Scientist: The surface this antibody Fv covers is mostly loop, with acidic side chains, exposed aromatic rings and a glycine-rich stretch. It belongs to a bacterial cysteine-rich CPCC domain-containing protein.

Target: MMKKGEYLCPCCMNYSLSTEREYEVCSICGWEDDPVQFDDPDFYGGANQMSLNDARKCFEKYTNINCKKIKA

Starting antibody: VH: QVQLVQSGAEVKKPGSSVKVSCKASGGTFSKWVISWVRQAPGQGLEYLGWIVLDHGKPKYNEKFKGRVTITADKSTSTAYMELSSLRSEDTAVYYCARLEWDYPFEEDPEDYWGQGTMVTVSS VL: DVVMTQSPLSLPVTLGQPASISCRSSQSLVTSKGNTYFYWFQQRPGQSPRRLIYKGSNRDSGVPDRFSGSGSGTDFTLKISRVEAEDVGVYYCMQALYFPLTFGQGTKLEIK

The predicted pose of the binder on its target:
């Protein structure tokens, strides 16, 4: 795959990814770009321990997605 | 034609380890998620975890924390499941499968299952 | 873990008669996008499982139209309009919205 430039991380909205929907881990917030979680932000069954929507709330509040206070 | 072919049956002693292989053949397997599921004799299905064949990063059911290792060899399109510290209750048929739950874009996705690998743990 | 509860667990049926299997999940399996992460599998004696129904109600290719899936949120039903001898086996429901993926206990369908 030829790199075309940085892609937007769907969790933190920084241009930190080199691919999209390919399980790449964002270097800024730690979100793993799971294709099902990318397409369905309430999906919990993917590569991350929380849904994309939960991770977005966690990042807005704590500037990382390691928070344990946000529950689905 | 696409198929998942697993390694053969194993008889193991308690406390040892087993490694089951699952080779995908007959197609292109990039981005495939391979799941591992087991079934004890006369019992239901139990999910162990999954791996993306290209990517090599697995996810594990916490029930098996520290005993299950799932790996992949991209060059041979083969997934592996290793279960350590075997107990008699680990006696089961172990399946690899492509369940397609992760592909909302396909209109008529097919699931694929390996033939199963019987692992017997006996003292 | 999401608990998937099937009923009945044993289902003797006369050939040619309808059959119905229920599955209830401990949590809703539908996201706000309208996607349903619920599946039915059949396991014939001595065989690997195969999927019959995906995403709540969609019949897989090659599955006879006498099989149908329905349901919403937490309550799902598999129906067989006319049971044939080849339908003998164990039927499992599964959810994939939450990890780990979980299965129901199984319903053993037998010809009486």
């Amino acid at each position: 795959m030829m790199k075309k430039g940085e892609y937007l991380c769907p969790c933190c909205m920084n241009y930190s990814l080199s691919t999209e929907r390919e399980y790449e881990v964002c270097s800024i917030c730690g979100w793993e770009d799971d294709p099902v979680q990318f397409d369905d932000p309430d999906f919990y069954g993917g590569a991350n321990q929380m849904s994309l929507n939960d991770a977005r709330k966690c990042f807005e509040k704590y500037t990382n997605i390691n928070c344990k206070k946000i529950k689905a | 034609q696409v198929q998942l072919v697993q390694s053969g049956a194993e008889v193991k002693k308690p406390g040892s380890s087993v490694k089951v292989s699952c080779k995908a053949s007959g197609g292109t397997f990039s981005k495939w998620v391979i799941s591992w599921v087991r079934q004890a004799p006369g019992q239901g299905l139990e999910y162990l975890g999954w791996i993306v064949l290209d990517h090599g990063k697995p996810k594990y059911n916490e029930k098996f924390k520290g005993r299950v290792t799932i790996t992949a060899d991209k060059s041979t399109s083969t997934a592996y499941m290793e279960l350590s510290s075997l107990r008699s209750e680990d006696t089961a048929v172990y399946y690899c499968a492509r369940l397609e739950w992760d592909y909302p874009f396909e209109e008529d996705p097919e699931d694929y299952w390996g033939q199963g690998t019987m692992v017997t743990v006996s003292s | 873990d999401v608990v998937m509860t099937q009923s009945p667990l044993s289902l003797p049926v006369t050939l040619g008669q309808p059959a119905s299997i229920s599955c209830r999940s401990s949590q809703s399996l539908v996201t706000s996008k309208g996607n349903t992460y619920f599946y039915w599998f059949q396991q014939r004696p001595g065989q690997s499982p195969r999927r019959l129904i995906y995403k709540g109600s969609n019949r897989d290719s090659g599955v006879p139209d006498r099989f149908s899936g329905s349901g919403s949120g937490t309550d799902f039903t598999l129906k067989i309009s006319r049971v044939e001898a080849e339908d003998v086996g164990v039927y499992y429901c599964m959810q994939a919205l939450y990890f780990p993926l979980t299965f129901g206990q199984g319903t053993k369908l037998e010809i009486k």

Colleague: Every structure and outcome here is computed by a structure prediction model, with no binding measurements behind it. HC and LC mark the antibody's heavy and light chains, and numbering runs sequentially along each chain. The baseline is the best design so far.

Scientist: What happens with LC Thr31Lys, Tyr98Leu and Phe99Tyr together?

Colleague: LC Thr31 hydrogen-bonds to target Asp40 and touches Asp42, while LC Tyr98 and Phe99 rest against target Tyr44 and Gly45, respectively. Predicted binding is greatly reduced. The model cannot place the variant reliably, and no single replacement can take the blame.

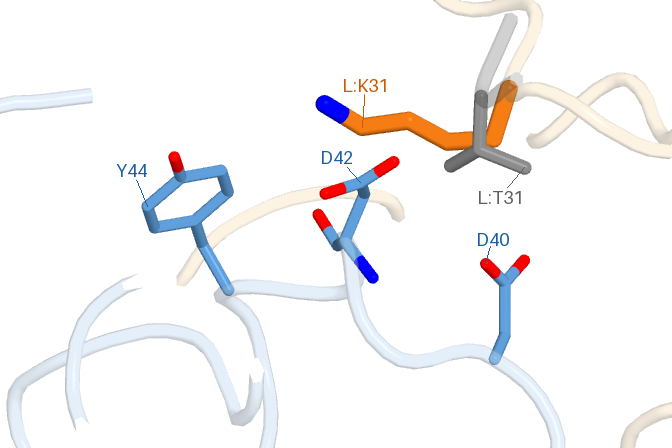
LC Thr31Lys near target Asp40, Asp42 and Tyr44, with the old side chain gray, the new one orange and target residues blue. Only one of the repeated predictions is pictured each time, with dashes for its possible hydrogen bonds; a bond that most other predictions lack is treated as absent in the text.

Scientist: And HC Trp101Tyr, Asp102Phe and Phe105Glu?

Colleague: The original residues touch target Phe43, Val36 (barely) and Arg21, respectively. Predicted binding is essentially unchanged. HC Tyr101 has no steady contact, HC Phe102 meets target Val36, and HC Glu105 forms a salt bridge with target Arg21 but sits near the like-charged Asp39. Gains and losses may cancel.

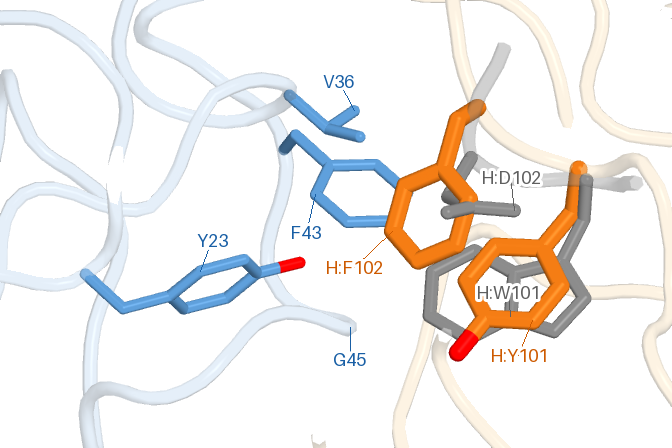
HC Asp102Phe and Trp101Tyr with target Tyr23, Val36, Phe43 and Gly45.

Scientist: What about HC Asp102Tyr alone?

Colleague: The aspartate only grazes target Val36, and replacing it leaves predicted binding about the same. Tyrosine lies more fully against that valine, which apparently adds little.

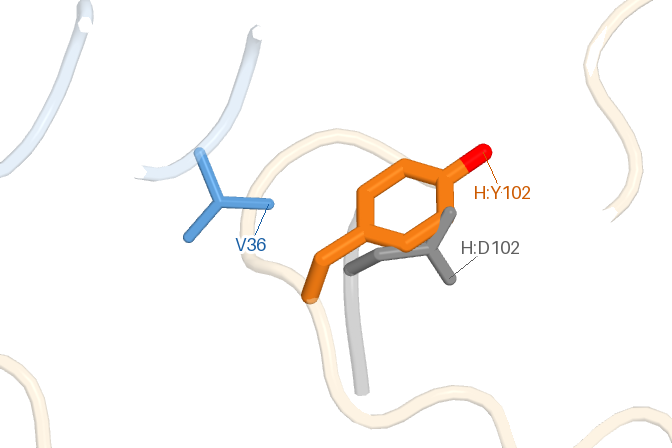
HC Asp102Tyr beside target Val36.

Scientist: How does LC Tyr98Gln fare?

Colleague: The tyrosine lies against target Tyr44. This replacement is predicted to diminish binding. Glutamine reaches the same residue, but a flexible amide probably makes a poorer partner for that ring than another aromatic does.

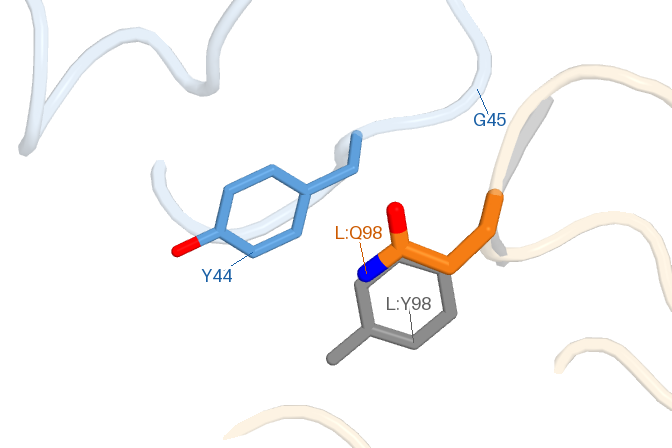
LC Tyr98Gln with target Tyr44 and Gly45.

Scientist: And HC Lys59Phe?

Colleague: The lysine hydrogen-bonds to the target backbone at Gly46 and Asn48 and touches Ala47. Predicted binding is reduced. Phenylalanine keeps only the contact with target Ala47, and its inability to donate hydrogen bonds to backbone carbonyls likely explains the cost.

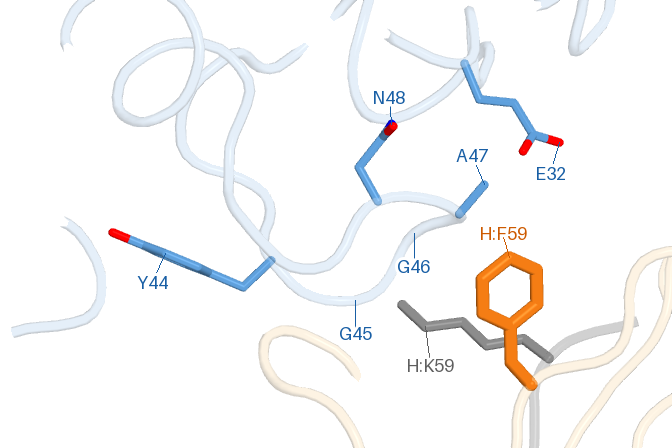
HC Lys59Phe with target Glu32 and Tyr44 through Asn48.

Scientist: What comes of HC Asp54Arg, HC Asp102Tyr and LC Leu101Pro?

Colleague: Of the old residues, only HC Asp102 reaches the target, brushing Val36. Predicted binding is improved, and this becomes the baseline. HC Arg54 lies against target Tyr23, HC Tyr102 grazes target Val36 and Phe43, and LC Pro101 makes no steady contact. Shedding negative charge may suit this acidic surface, but HC Asp102Tyr alone makes no clear difference, and neither other replacement is isolated.

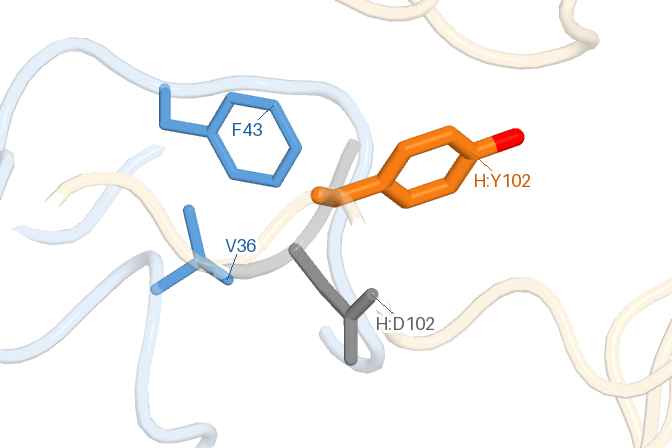
HC Asp102Tyr with target Val36 and Phe43.

Scientist: What about HC Val33Ala, Glu100Tyr and Glu106Tyr?

Colleague: HC Val33 touches target Tyr23, HC Glu100 has no steady partner, and HC Glu106 forms a salt bridge with target Arg21. Predicted binding stays about level. The new HC Ala33 and Tyr106 barely reach those partners, and HC Tyr100 finds none, suggesting that the old contacts contribute little.

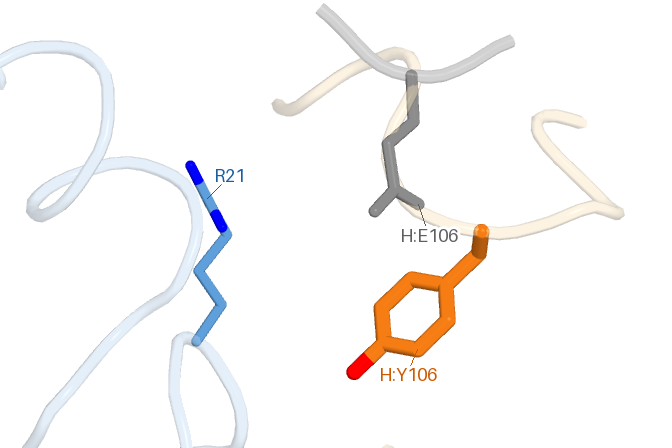
HC Glu106Tyr near target Arg21.

Scientist: And LC Tyr98Trp?

Colleague: This exchanges the ring next to target Tyr44, with predicted binding essentially unchanged. Tryptophan keeps that contact, so either aromatic seems to serve.

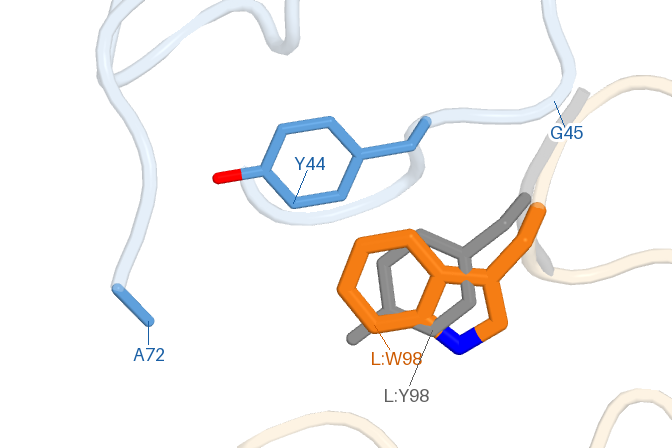
LC Tyr98Trp with target Tyr44, Gly45 and Ala72.

Scientist: What does LC Tyr98Gln do on this baseline?

Colleague: The tyrosine still rests on target Tyr44. Once again, predicted binding is reduced. Glutamine retains the contact, as tryptophan does, so the difference probably lies in having a broad aromatic face.

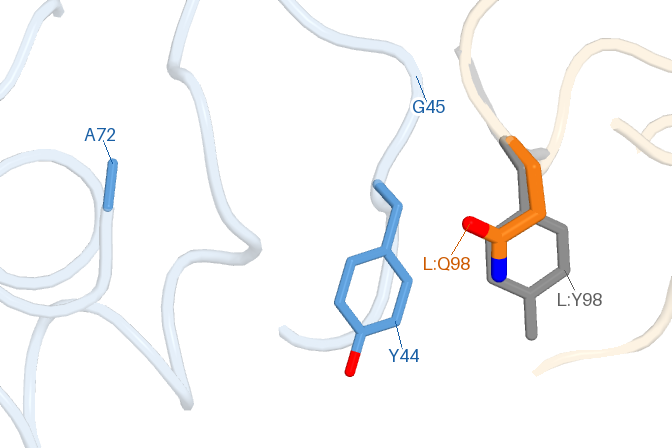
LC Tyr98Gln with target Tyr44, Gly45 and Ala72.

Scientist: How about HC Pro58Thr?

Colleague: The proline has no steady target contact. The replacement is predicted to boost binding and joins the baseline. Threonine has no contact either, but HC His55 now touches target Glu22, HC Lys59 hydrogen-bonds to the backbone of target Tyr44, and the LC Ser32 backbone bonds to target Asp42. Lifting proline's backbone constraint may let the interface settle differently.

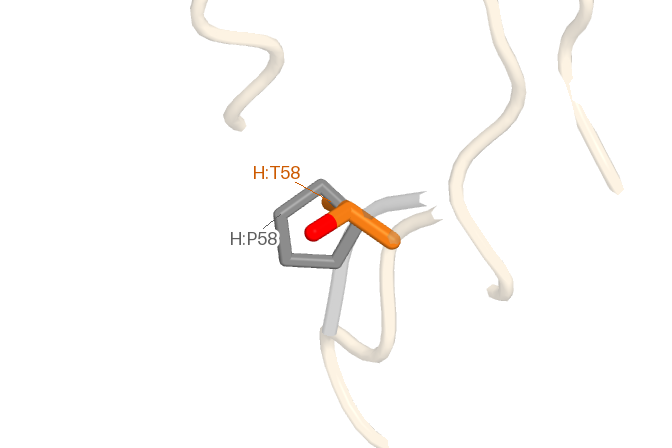
HC Pro58Thr, with no target residue close enough to draw.

Scientist: And HC Leu53Ile?

Colleague: The leucine also lacks a steady target partner. Predicted binding is improved, so isoleucine is carried forward. It makes no contact itself, but HC Pro104 gains target Tyr23 and Pro35, and HC Phe105 trades target Asp39 for Tyr23. LC Leu97 loses a backbone hydrogen bond to target Gly45. The benefit looks indirect, perhaps from closer packing around target Tyr23.

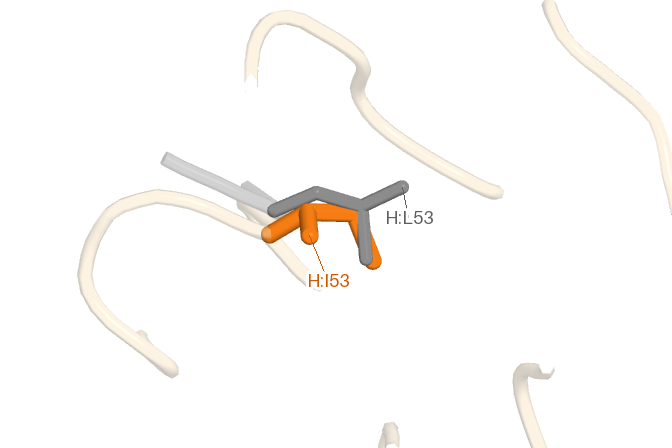
HC Leu53Ile, with no target residue close enough to draw.

Scientist: What does HC Lys57Arg do?

Colleague: The lysine forms a salt bridge with target Glu32 and touches Tyr23. There is no clear change in predicted binding. Arginine keeps the bridge, leaves target Tyr23 and hydrogen-bonds to the backbone of target Ala47. Either positive side chain seems adequate.

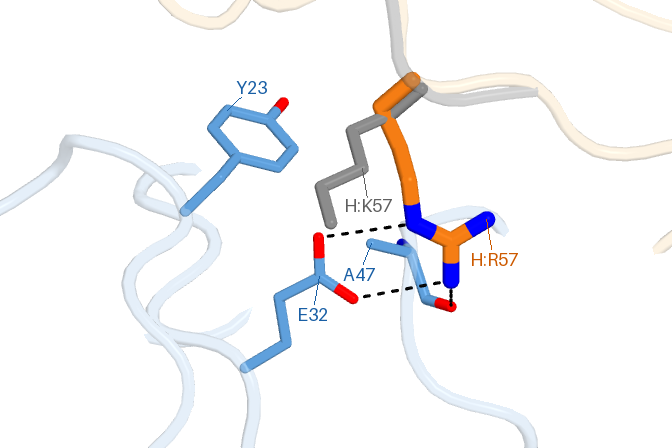
HC Lys57Arg with target Tyr23, Glu32 and Ala47.

Scientist: And LC Phe99Trp?

Colleague: The phenylalanine covers target Gly45. Predicted binding is about the same. Tryptophan covers it too, and since glycine offers only backbone, a larger ring may have little more to gain.

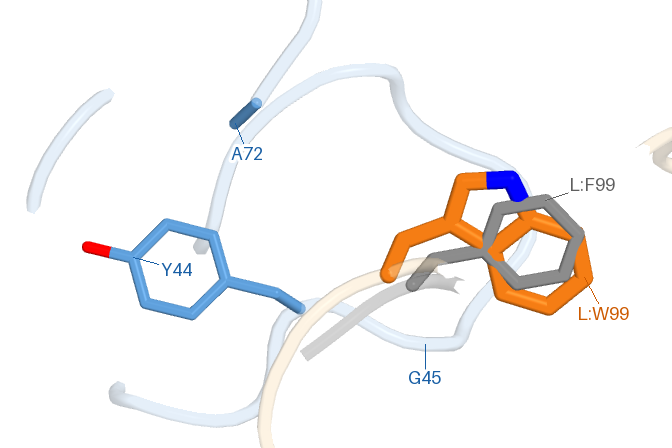
LC Phe99Trp with target Tyr44, Gly45 and Ala72.

Scientist: What about the trial combining HC Lys57Tyr, LC Thr31Leu and LC Asn35Arg?

Colleague: HC Lys57 pairs with target Glu32, and both LC residues hydrogen-bond to target Asp40. The combination is predicted to diminish binding sharply. No dependable pose emerges. Disturbing polar contacts at both acidic sites is a plausible cause, though the three effects cannot be separated.

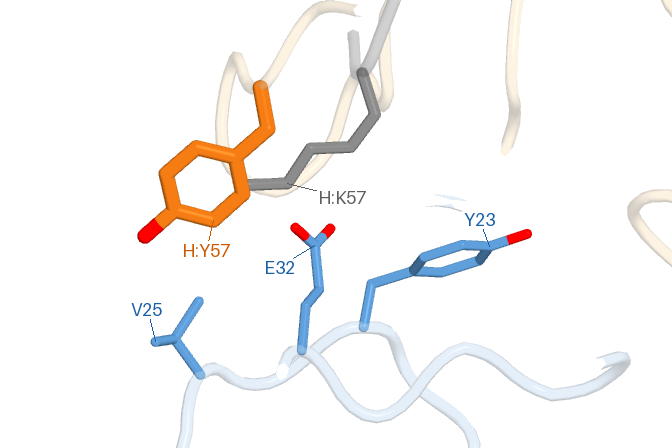
HC Lys57Tyr with target Tyr23, Val25 and Glu32.

Scientist: How does HC Glu106Thr fare?

Colleague: In this baseline the glutamate has no steady target contact. Predicted binding is effectively unchanged. Threonine has none either, which fits a position at the margin of the interface.

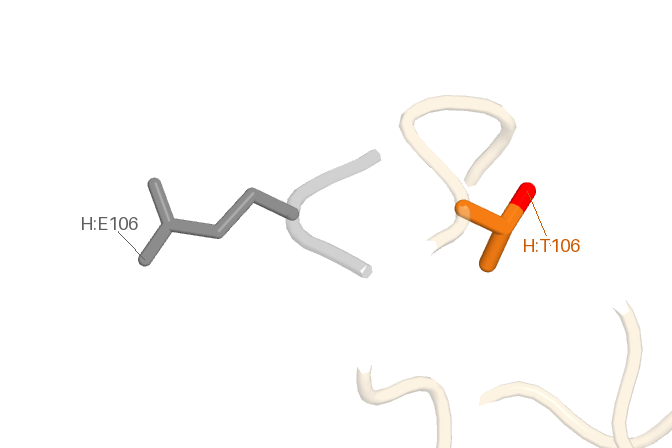
HC Glu106Thr, with no target residue close enough to draw.

Scientist: And LC Thr31Asp?

Colleague: The threonine sits against target Asp40 and Asp42, hydrogen-bonding to the former. Predicted binding is greatly reduced, and the variant cannot be placed with confidence. Aspartate would put negative charge beside two carboxylates. The combinations with lysine or leucine here also fare badly, so the site may need a small hydrogen-bond donor, though only this trial isolates the position.

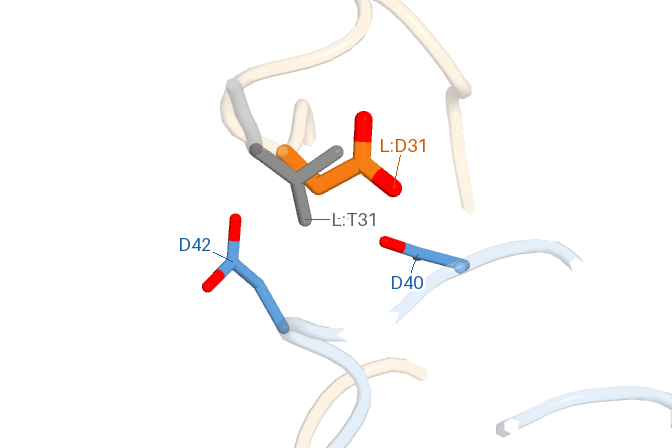
LC Thr31Asp with target Asp40 and Asp42.

Scientist: What happens with HC Arg54Gln, HC Pro104Leu and LC Tyr37Thr?

Colleague: HC Arg54 now forms a salt bridge with target Glu22. HC Pro104 nestles against target Tyr23, Pro35 and Val36, while LC Tyr37 hydrogen-bonds to target Asp40 and touches Phe43. Together the replacements are predicted to diminish binding severely. HC Gln54 barely reaches target Glu22, HC Leu104 only grazes target Asp39, and LC Thr37 has no steady contact. Any of these losses could contribute.

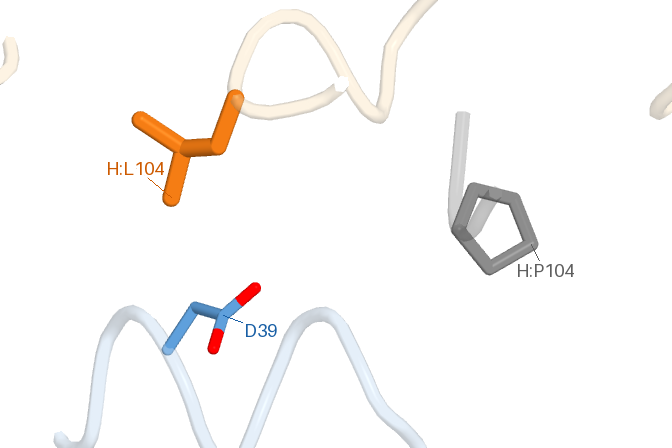
HC Pro104Leu near target Asp39.

Scientist: And HC Phe105Glu alone?

Colleague: The ring lies against target Tyr23 in this baseline. Predicted binding is reduced. Glutamate finds no steady partner, and HC Trp50 and Lys59 lose hydrogen bonds to the target backbone at Gly45 and Tyr44. In the earlier combination this glutamate pairs with target Arg21, whereas here nothing seems to make up for the missing ring.

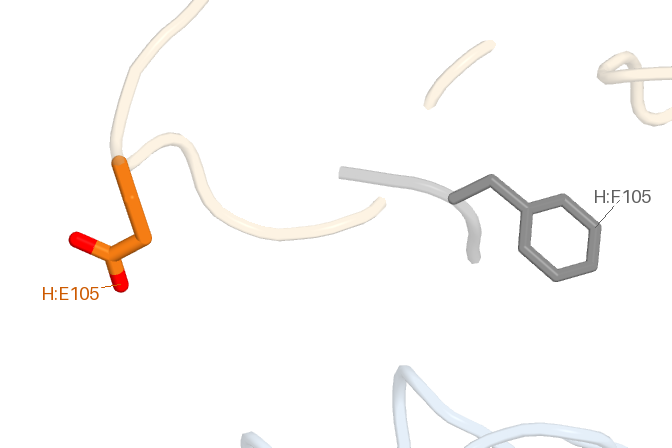
HC Phe105Glu, with no target residue close enough to draw.

Scientist: Which design comes out best overall?

Colleague: The one carrying HC Leu53Ile, Asp54Arg, Pro58Thr and Asp102Tyr, plus LC Leu101Pro. Its predicted binding is greatly improved over the start, and its interface is modelled with confidence.

Its sequence: VH: QVQLVQSGAEVKKPGSSVKVSCKASGGTFSKWVISWVRQAPGQGLEYLGWIVIRHGKTKYNEKFKGRVTITADKSTSTAYMELSSLRSEDTAVYYCARLEWYYPFEEDPEDYWGQGTMVTVSS VL: DVVMTQSPLSLPVTLGQPASISCRSSQSLVTSKGNTYFYWFQQRPGQSPRRLIYKGSNRDSGVPDRFSGSGSGTDFTLKISRVEAEDVGVYYCMQALYFPPTFGQGTKLEIK

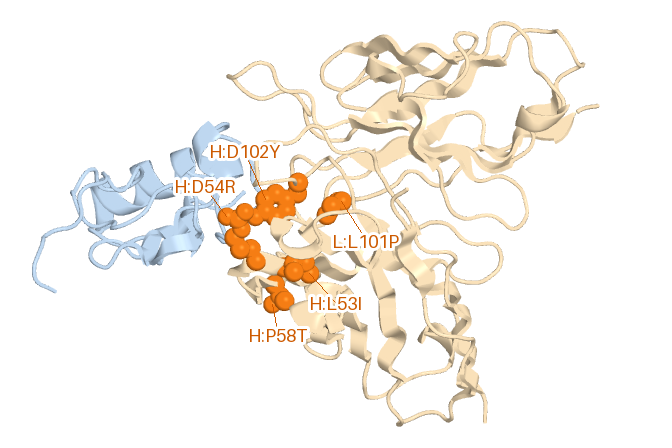
The whole final complex, with the target pale blue, the binder pale orange and side chains that differ from the start as orange spheres.

Scientist: So what does this target want from a binder?

Colleague: The predictions favor neutral hydrogen-bond donors around target Asp40, supplied by LC Thr31, Asn35 and Tyr37, with the clearest evidence for the threonine. They favor lysine at HC 59 for the backbone of the target's glycine-rich loop, and an aromatic at LC 98 against target Tyr44. Lysine or arginine at HC 57 suits target Glu32, and HC Arg54 pairs with target Glu22.

In the best model, HC Pro104 and Phe105 cover target Tyr23, and HC Tyr102 hydrogen-bonds to target Tyr23 and Asp34. HC Ile53 and Thr58 appear to help indirectly, so neighbors of contact residues deserve attention.

The predictions argue against acidic side chains at LC 31 or, in this design, HC 105, against trading the HC 59 donor for a hydrophobic ring, and against giving up the aromatic at LC 98. Enlarging the rings at LC 98 or 99 brings no clear predicted gain.